Researcher: The target is nitrate reductase from Cyanobacteriota, possibly a single domain: MDFFSRTNLKADSAKVKQIKTWLTETLSLDETVTISLNQLTCHEPGCPPIETAIVIMEEAPKQYKIHKSIAEIERTDIEQLIEQ

The starting nanobody, numbered sequentially like the target, is: ELQLVESGGGLVQAGGSLTVSCAASGDISIILISGWSRQAPGKERELVAEIYIFGSTNYADTVKGRFTISRDNAKNTLYLQMNSLKPEDTAMYYCAAVTVDVGGELRDHWGQGTQVTVSG

Predicted structure:
Amino acid sequence: MDFFSRTNLKADSAKVKQIKTWLTETLSLDETVTISLNQLTCHEPGCPPIETAIVIMEEAPKQYKIHKSIAEIERTDIEQLIEQ
Amino acid sequence: ELQLVESGGGLVQAGGSLTVSCAASGDISIILISGWSRQAPGKERELVAEIYIFGSTNYADTVKGRFTISRDNAKNTLYLQMNSLKPEDTAMYYCAAVTVDVGGELRDHWGQGTQVTVSG
């Protein structure tokens, strides 16, 4: 039983693969590193209703937030993770 | 395997306060969402409060302003501070979490619940 309302949104598999490729290149990740993309509801005032949590399963796991749905993420959004 | 154990429930007078806790132990994965739900006898289980991986919180309208969810990542413990308690807050309170495992799969975890009874 789901404690939280989780929309079973089917993200385009090609888009997901593309984002993972951008992350691997931008962050210089080993190809074996697991990347998880998770769309979450944002409840903060002024926040877009959907955000994407990026979880990177390295030895010290890292998490990133992008205030966009998976479909809306572009390469520049990924590159901005480095620049702040 | 992640295990969630609630504690801190009990009997409290209307207008009083109580803190319930949820200790996470075992295989601790990345927690995307954690929170509290409650179920009173004869009623459906309802969301009370949740906290997301980046700290954003959400509350049911019926508890907003009275309840505060928080977590201590060093202790792997989730808290619910309940103030200004009302008899209608009487329920079994359940802790839950959604985690990401090393393979990237989402997993749901539920505790066994802790009873909160508000007399008045």

Modeller: All structures and binding changes here are computational predictions, not observations.

Researcher: What does E50V/A96W do, in the binder's CDR2 and CDR3?

Modeller: Predicted binding is about unchanged, so the starting sequence remains the working design. V50 gives up glutamate's contact with target F4. W96 lies against target F3, as alanine does, while binder S37 loses touch with that ring.

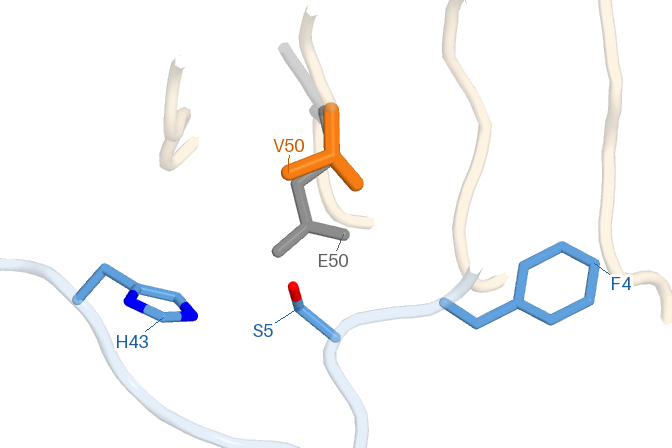
E50V near target F4, S5 and H43, with the old side chain gray, the new orange and target residues blue. Each close-up shows one of several predicted models, with close polar atoms joined by dashes; the description keeps to bonds found in a majority of the models.

Researcher: And F54P/A97I, in the same loops?

Modeller: Predicted affinity holds about level, and neither is kept. Proline loses the phenylalanine's packing against target A53, Q63, Y64 and K65, while I97 only grazes target F3. The contacts don't explain why that loss costs so little.

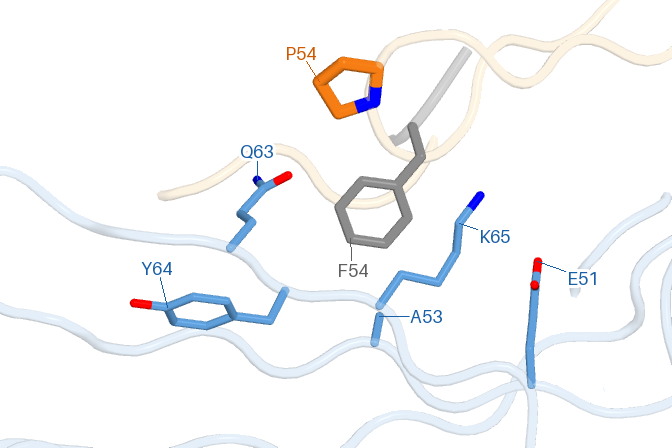
F54P beside target A53, Q63, Y64 and K65.

Researcher: What about I53K in CDR2, paired with A96W?

Modeller: Predicted binding is far weaker, and the pair is dropped. I53 normally rests against target Q63, but this variant cannot be placed reliably. Since A96W is tolerated alongside E50V, I suspect the charge replacing a hydrophobic side chain.

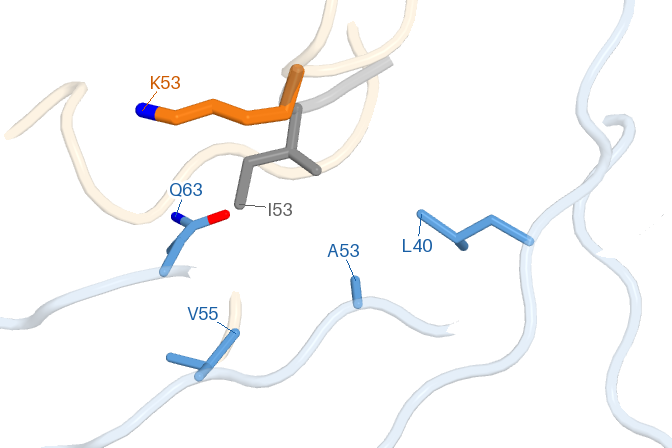
I53K with target L40, A53, V55 and Q63.

Researcher: How does I30K/E50M fare, across CDR1 and CDR2?

Modeller: It is expected to hurt badly and is set aside. The original residues touch target V55 and P61, and F4, respectively; the variant has no dependable bound arrangement. Lysine may suit the nonpolar V55 and P61 poorly, though methionine could contribute.

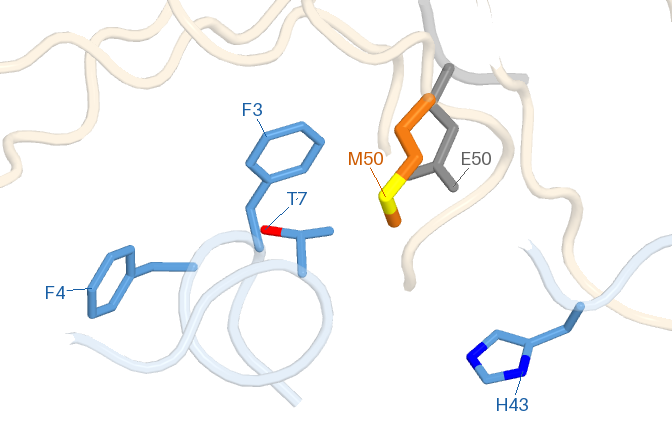
E50M near target F3, F4, T7 and H43.

Researcher: What happens with N58L in CDR2 and G104D in CDR3?

Modeller: Predicted binding is improved, and this becomes the working design. L58 keeps asparagine's contact with target H43. Where glycine only brushes target T34 and S36, D104 forms a salt bridge with K20 and packs against and hydrogen-bonds to S36. That polar pairing plausibly helps, though this step doesn't separate the substitutions.

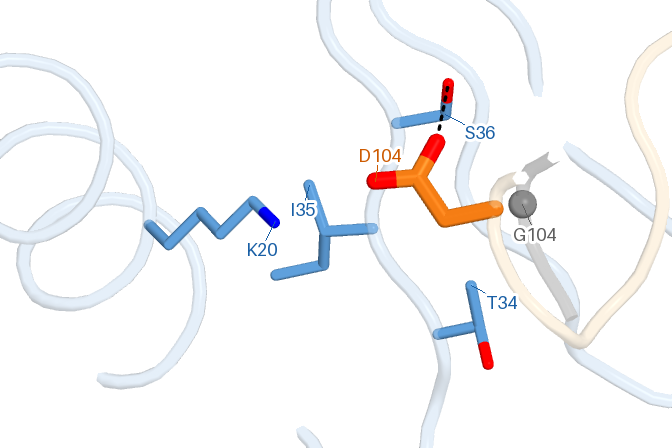
G104D with target K20, T34, I35 and S36.

Researcher: And I30V/V98L, in CDR1 and CDR3?

Modeller: Predicted affinity is higher, so both carry forward. The smaller V30 still sits against target V55 and P61. V98 has no stable contact in the preceding design, whereas the longer leucine reaches target F4. Binder I33 and W110 also regain target F4 and F3, respectively, suggesting better coverage of those rings.

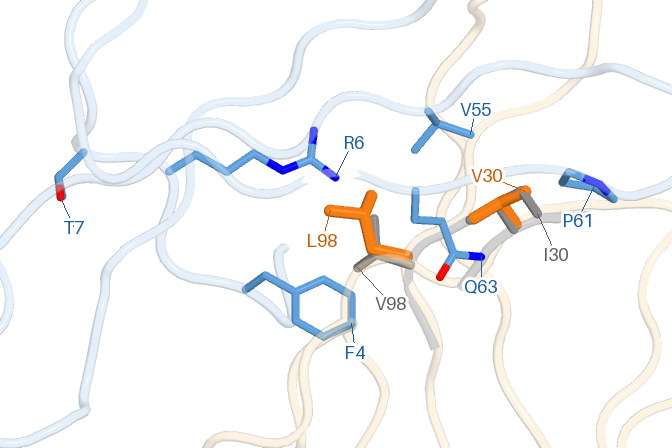
I30V/V98L among target F4, R6, V55 and P61.

Researcher: What comes of Y52N in CDR2 with L98R?

Modeller: Predicted binding is essentially unchanged, and the working design stands. N52 keeps target L40 but loses tyrosine's packing and hydrogen bond with H43. R98 retains target F4 and adds R6, bringing positive charges together. New hydrogen bonds from binder E50 to target S5 may offset these costs.

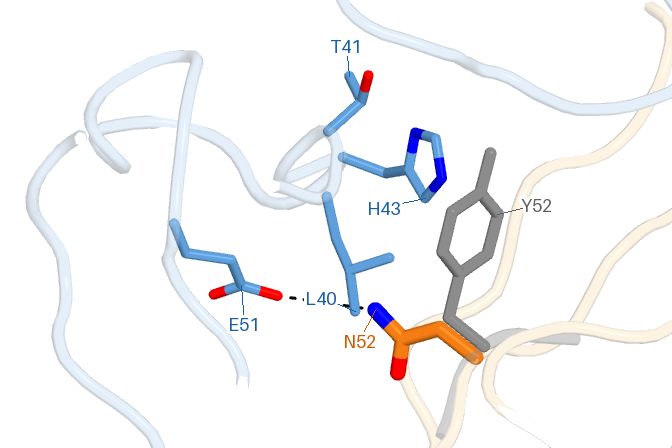
Y52N beside target L40, T41, H43 and E51.

Researcher: How about F54Q with V102D in CDR3?

Modeller: Predicted binding is reduced, so neither stays. Of the target residues under the phenylalanine, glutamine keeps only K65. D102 preserves the backbone hydrogen bond to target T34 but loses valine's contact with M57. Lost hydrophobic packing may be responsible, although the tolerated F54P pair cautions against blaming position 54 alone.

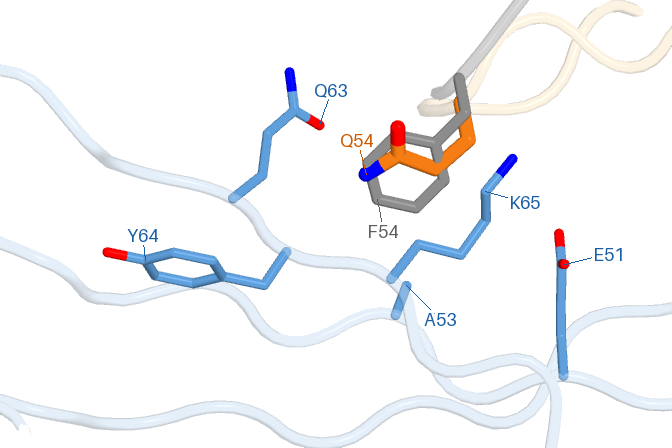
F54Q near target A53, Q63, Y64 and K65.

Researcher: What does L32V in CDR1 do alongside F54V?

Modeller: Predicted affinity is much lower, and the pair is discarded. V32 loses leucine's contact with target N38, and V54 retains only Q63. The binder shifts, and its Y52 parts from target H43. Valine may be too short at 32 to keep the binder seated, but either substitution could matter.

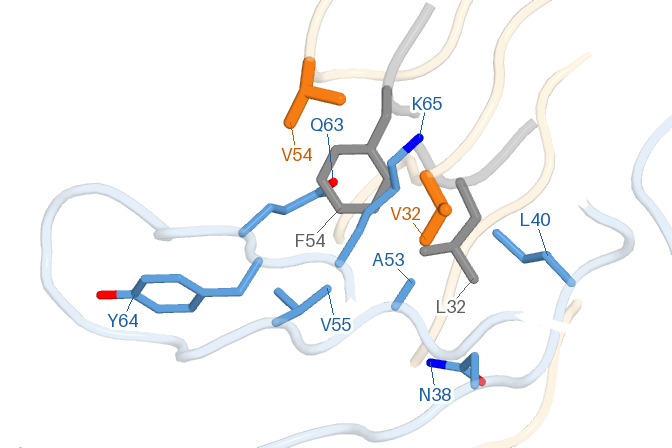
L32V/F54V with target N38, L40, A53 and Q63.

Researcher: And Y52T with D101N in CDR3?

Modeller: Predicted binding is much stronger, making this the working design. T52 only skims target S5, giving up tyrosine's contacts with L40 and H43. Residue 101 hardly meets target T34 and M57 in either form. Binder I33 trades target F4 for F3, S5 and R6, and binder D108 no longer sits near the like-charged target D2. Perhaps removing the bulky ring lets the target's N-terminal segment settle better, though neither substitution is isolated.

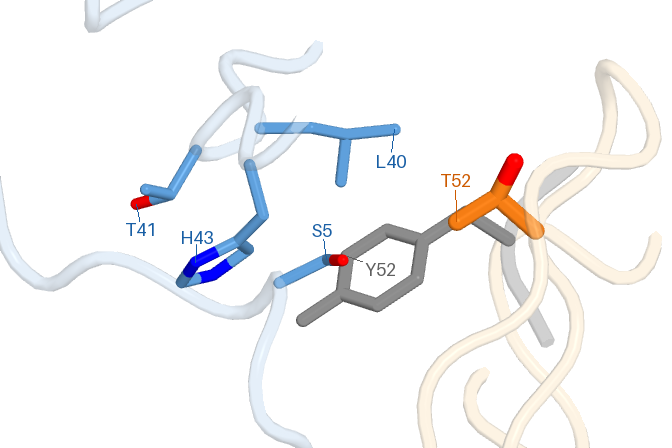
Y52T near target S5, L40, T41 and H43.

Researcher: What follows from L32G with Y59W in CDR2?

Modeller: Predicted binding is sharply reduced, so both are rejected. Glycine has no side chain to rest on target N38, and binder V30, I33 and F54 lose target P61, R6 and Q63, respectively. Either ring at 59 merely grazes target F4, making the missing leucine the likelier cause.

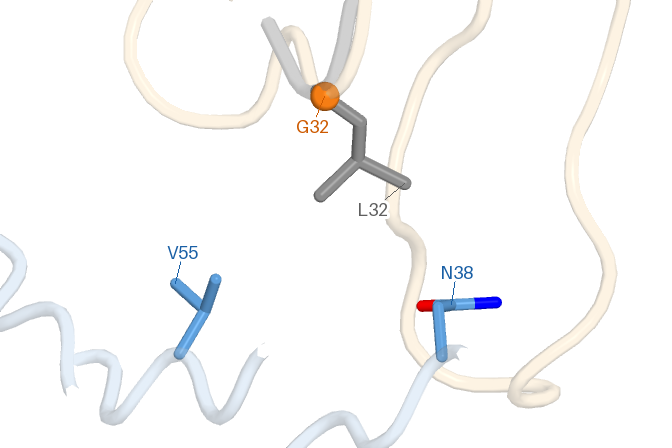
L32G beside target N38 and V55.

Researcher: How does T52A/L58N compare, both in CDR2?

Modeller: Predicted affinity is about the same, and the working design stays. Alanine loses threonine's faint touch on target S5. N58 keeps leucine's contacts with target F4 and H43 and hydrogen-bonds to S5, perhaps balancing a bond lost between binder S56 and target E44.

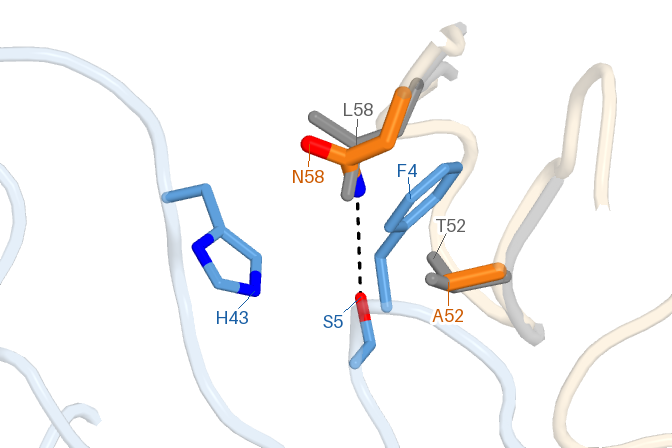
T52A/L58N with target F4, S5 and H43.

Researcher: What about G35L in CDR1, together with N101A?

Modeller: This step is expected to hurt greatly and isn't kept. Glycine scarcely meets target F3, whereas leucine presses against F3 and F4. The binder moves, its I33 losing target F3 and R6 and its L47 losing F4. A101 remains peripheral, so crowding at 35 seems the better explanation.

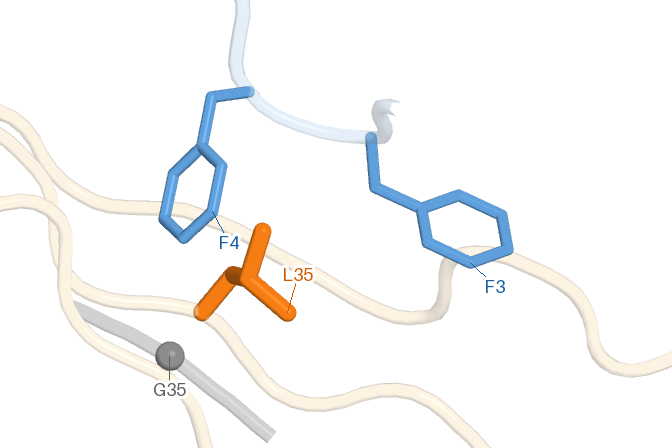
G35L next to target F3 and F4.

Researcher: And S29G in CDR1 with L58Y?

Modeller: There is little change in predicted binding, and neither is adopted. Position 29 has no lasting target contact either way. Y58 covers target F4 and H43 like leucine and adds a hydrogen bond to the H43 backbone, without evident benefit.

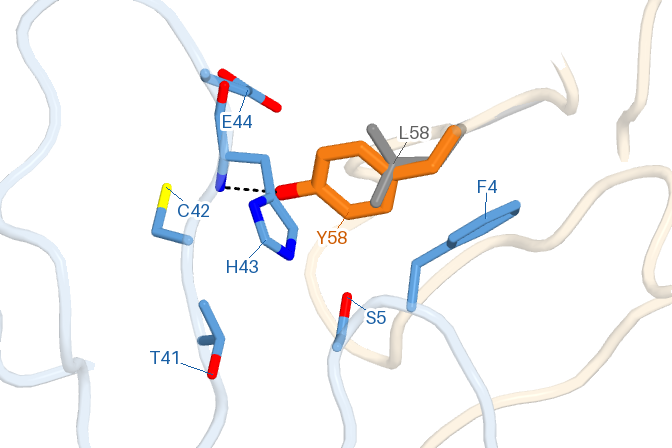
L58Y among target F4, S5, H43 and E44.

Researcher: What if L58Y comes with N101D?

Modeller: Predicted binding is again about unchanged, leaving the working design in place. Tyrosine makes the same contacts, and D101, like asparagine, only brushes target T34 and M57. Tolerating aspartate's return suggests that Y52T drives the earlier gain.

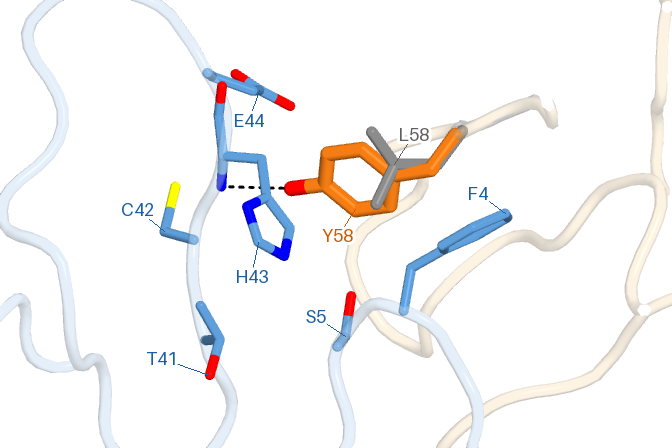
L58Y with target F4, T41, C42 and H43.

Researcher: And L58N/N101D?

Modeller: Predicted affinity stays roughly level, so these reversions aren't retained. N58 maintains packing with target F4 and H43 and adds its bond to S5, while D101 stays marginal. By inference, G104D matters more than N58L in their shared step.

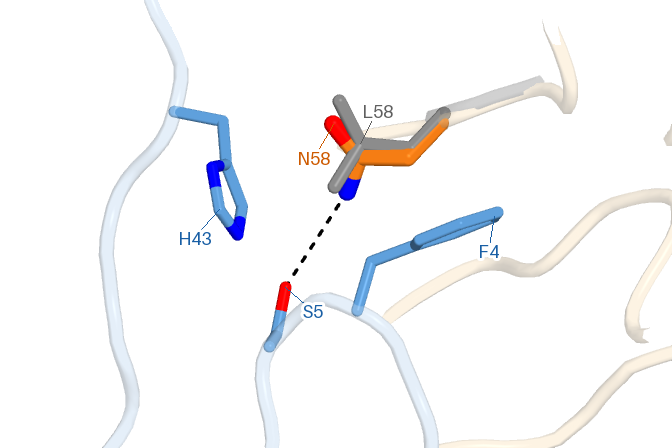
L58N beside target F4, S5 and H43.

Researcher: What does L32D/T52L give?

Modeller: Far weaker predicted binding, so the working design stands. D32 still contacts target N38 and adds a hydrogen bond, and L52 meets S5 more fully than threonine. However, binder V30, S56 and V100 lose their interactions with target P61, E44 and M57. Burying a charge at 32, adding bulk at 52, or both could be responsible.

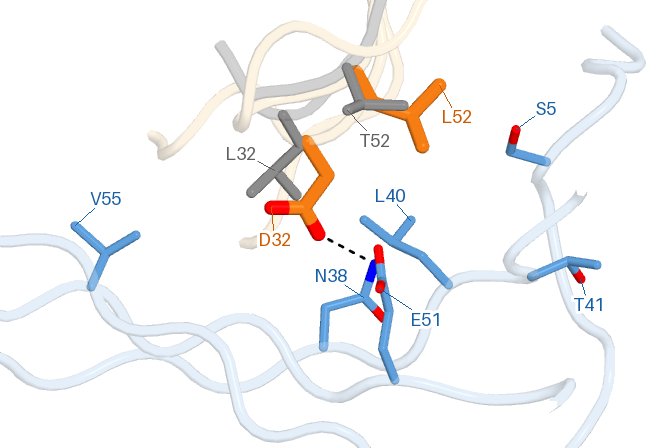
L32D/T52L near target S5, N38, L40 and V55.

Researcher: Which design is best overall?

Modeller: The one carrying I30V/Y52T/N58L/V98L/D101N/G104D, with a confidently modelled interface and far stronger predicted binding than the start: ELQLVESGGGLVQAGGSLTVSCAASGDISVILISGWSRQAPGKERELVAEITIFGSTLYADTVKGRFTISRDNAKNTLYLQMNSLKPEDTAMYYCAALTVNVGDELRDHWGQGTQVTVSG

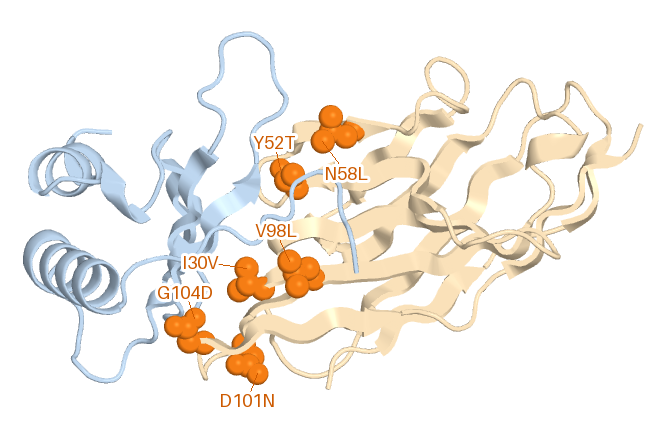
The final complex, with target pale blue, binder pale orange and side chains differing from the start as orange spheres.

Researcher: What does this target want from a binder?

Modeller: The predictions favor nonpolar coverage of target F3 and F4 by binder I33, L47, A96 and L98, with E50 hydrogen-bonding to target F4 and S5. They also favor aliphatic residues at binder 30, 32 and 53, facing target V55 and P61, N38, and Q63, respectively. Binder F54 spans the neighboring strands, though one pair tolerates its loss, and V100 and V102 cover target M57. Acidic side chains at 104 and 108 complement target K20 and R6. Binder position 52 appears to prefer something small, like threonine or alanine, while 58 accepts leucine, asparagine or tyrosine.

With the caveat that the substitutions come in pairs, the predictions argue against lysine at 30 or 53, a smaller or charged residue at 32, and bulk at 35 or 52.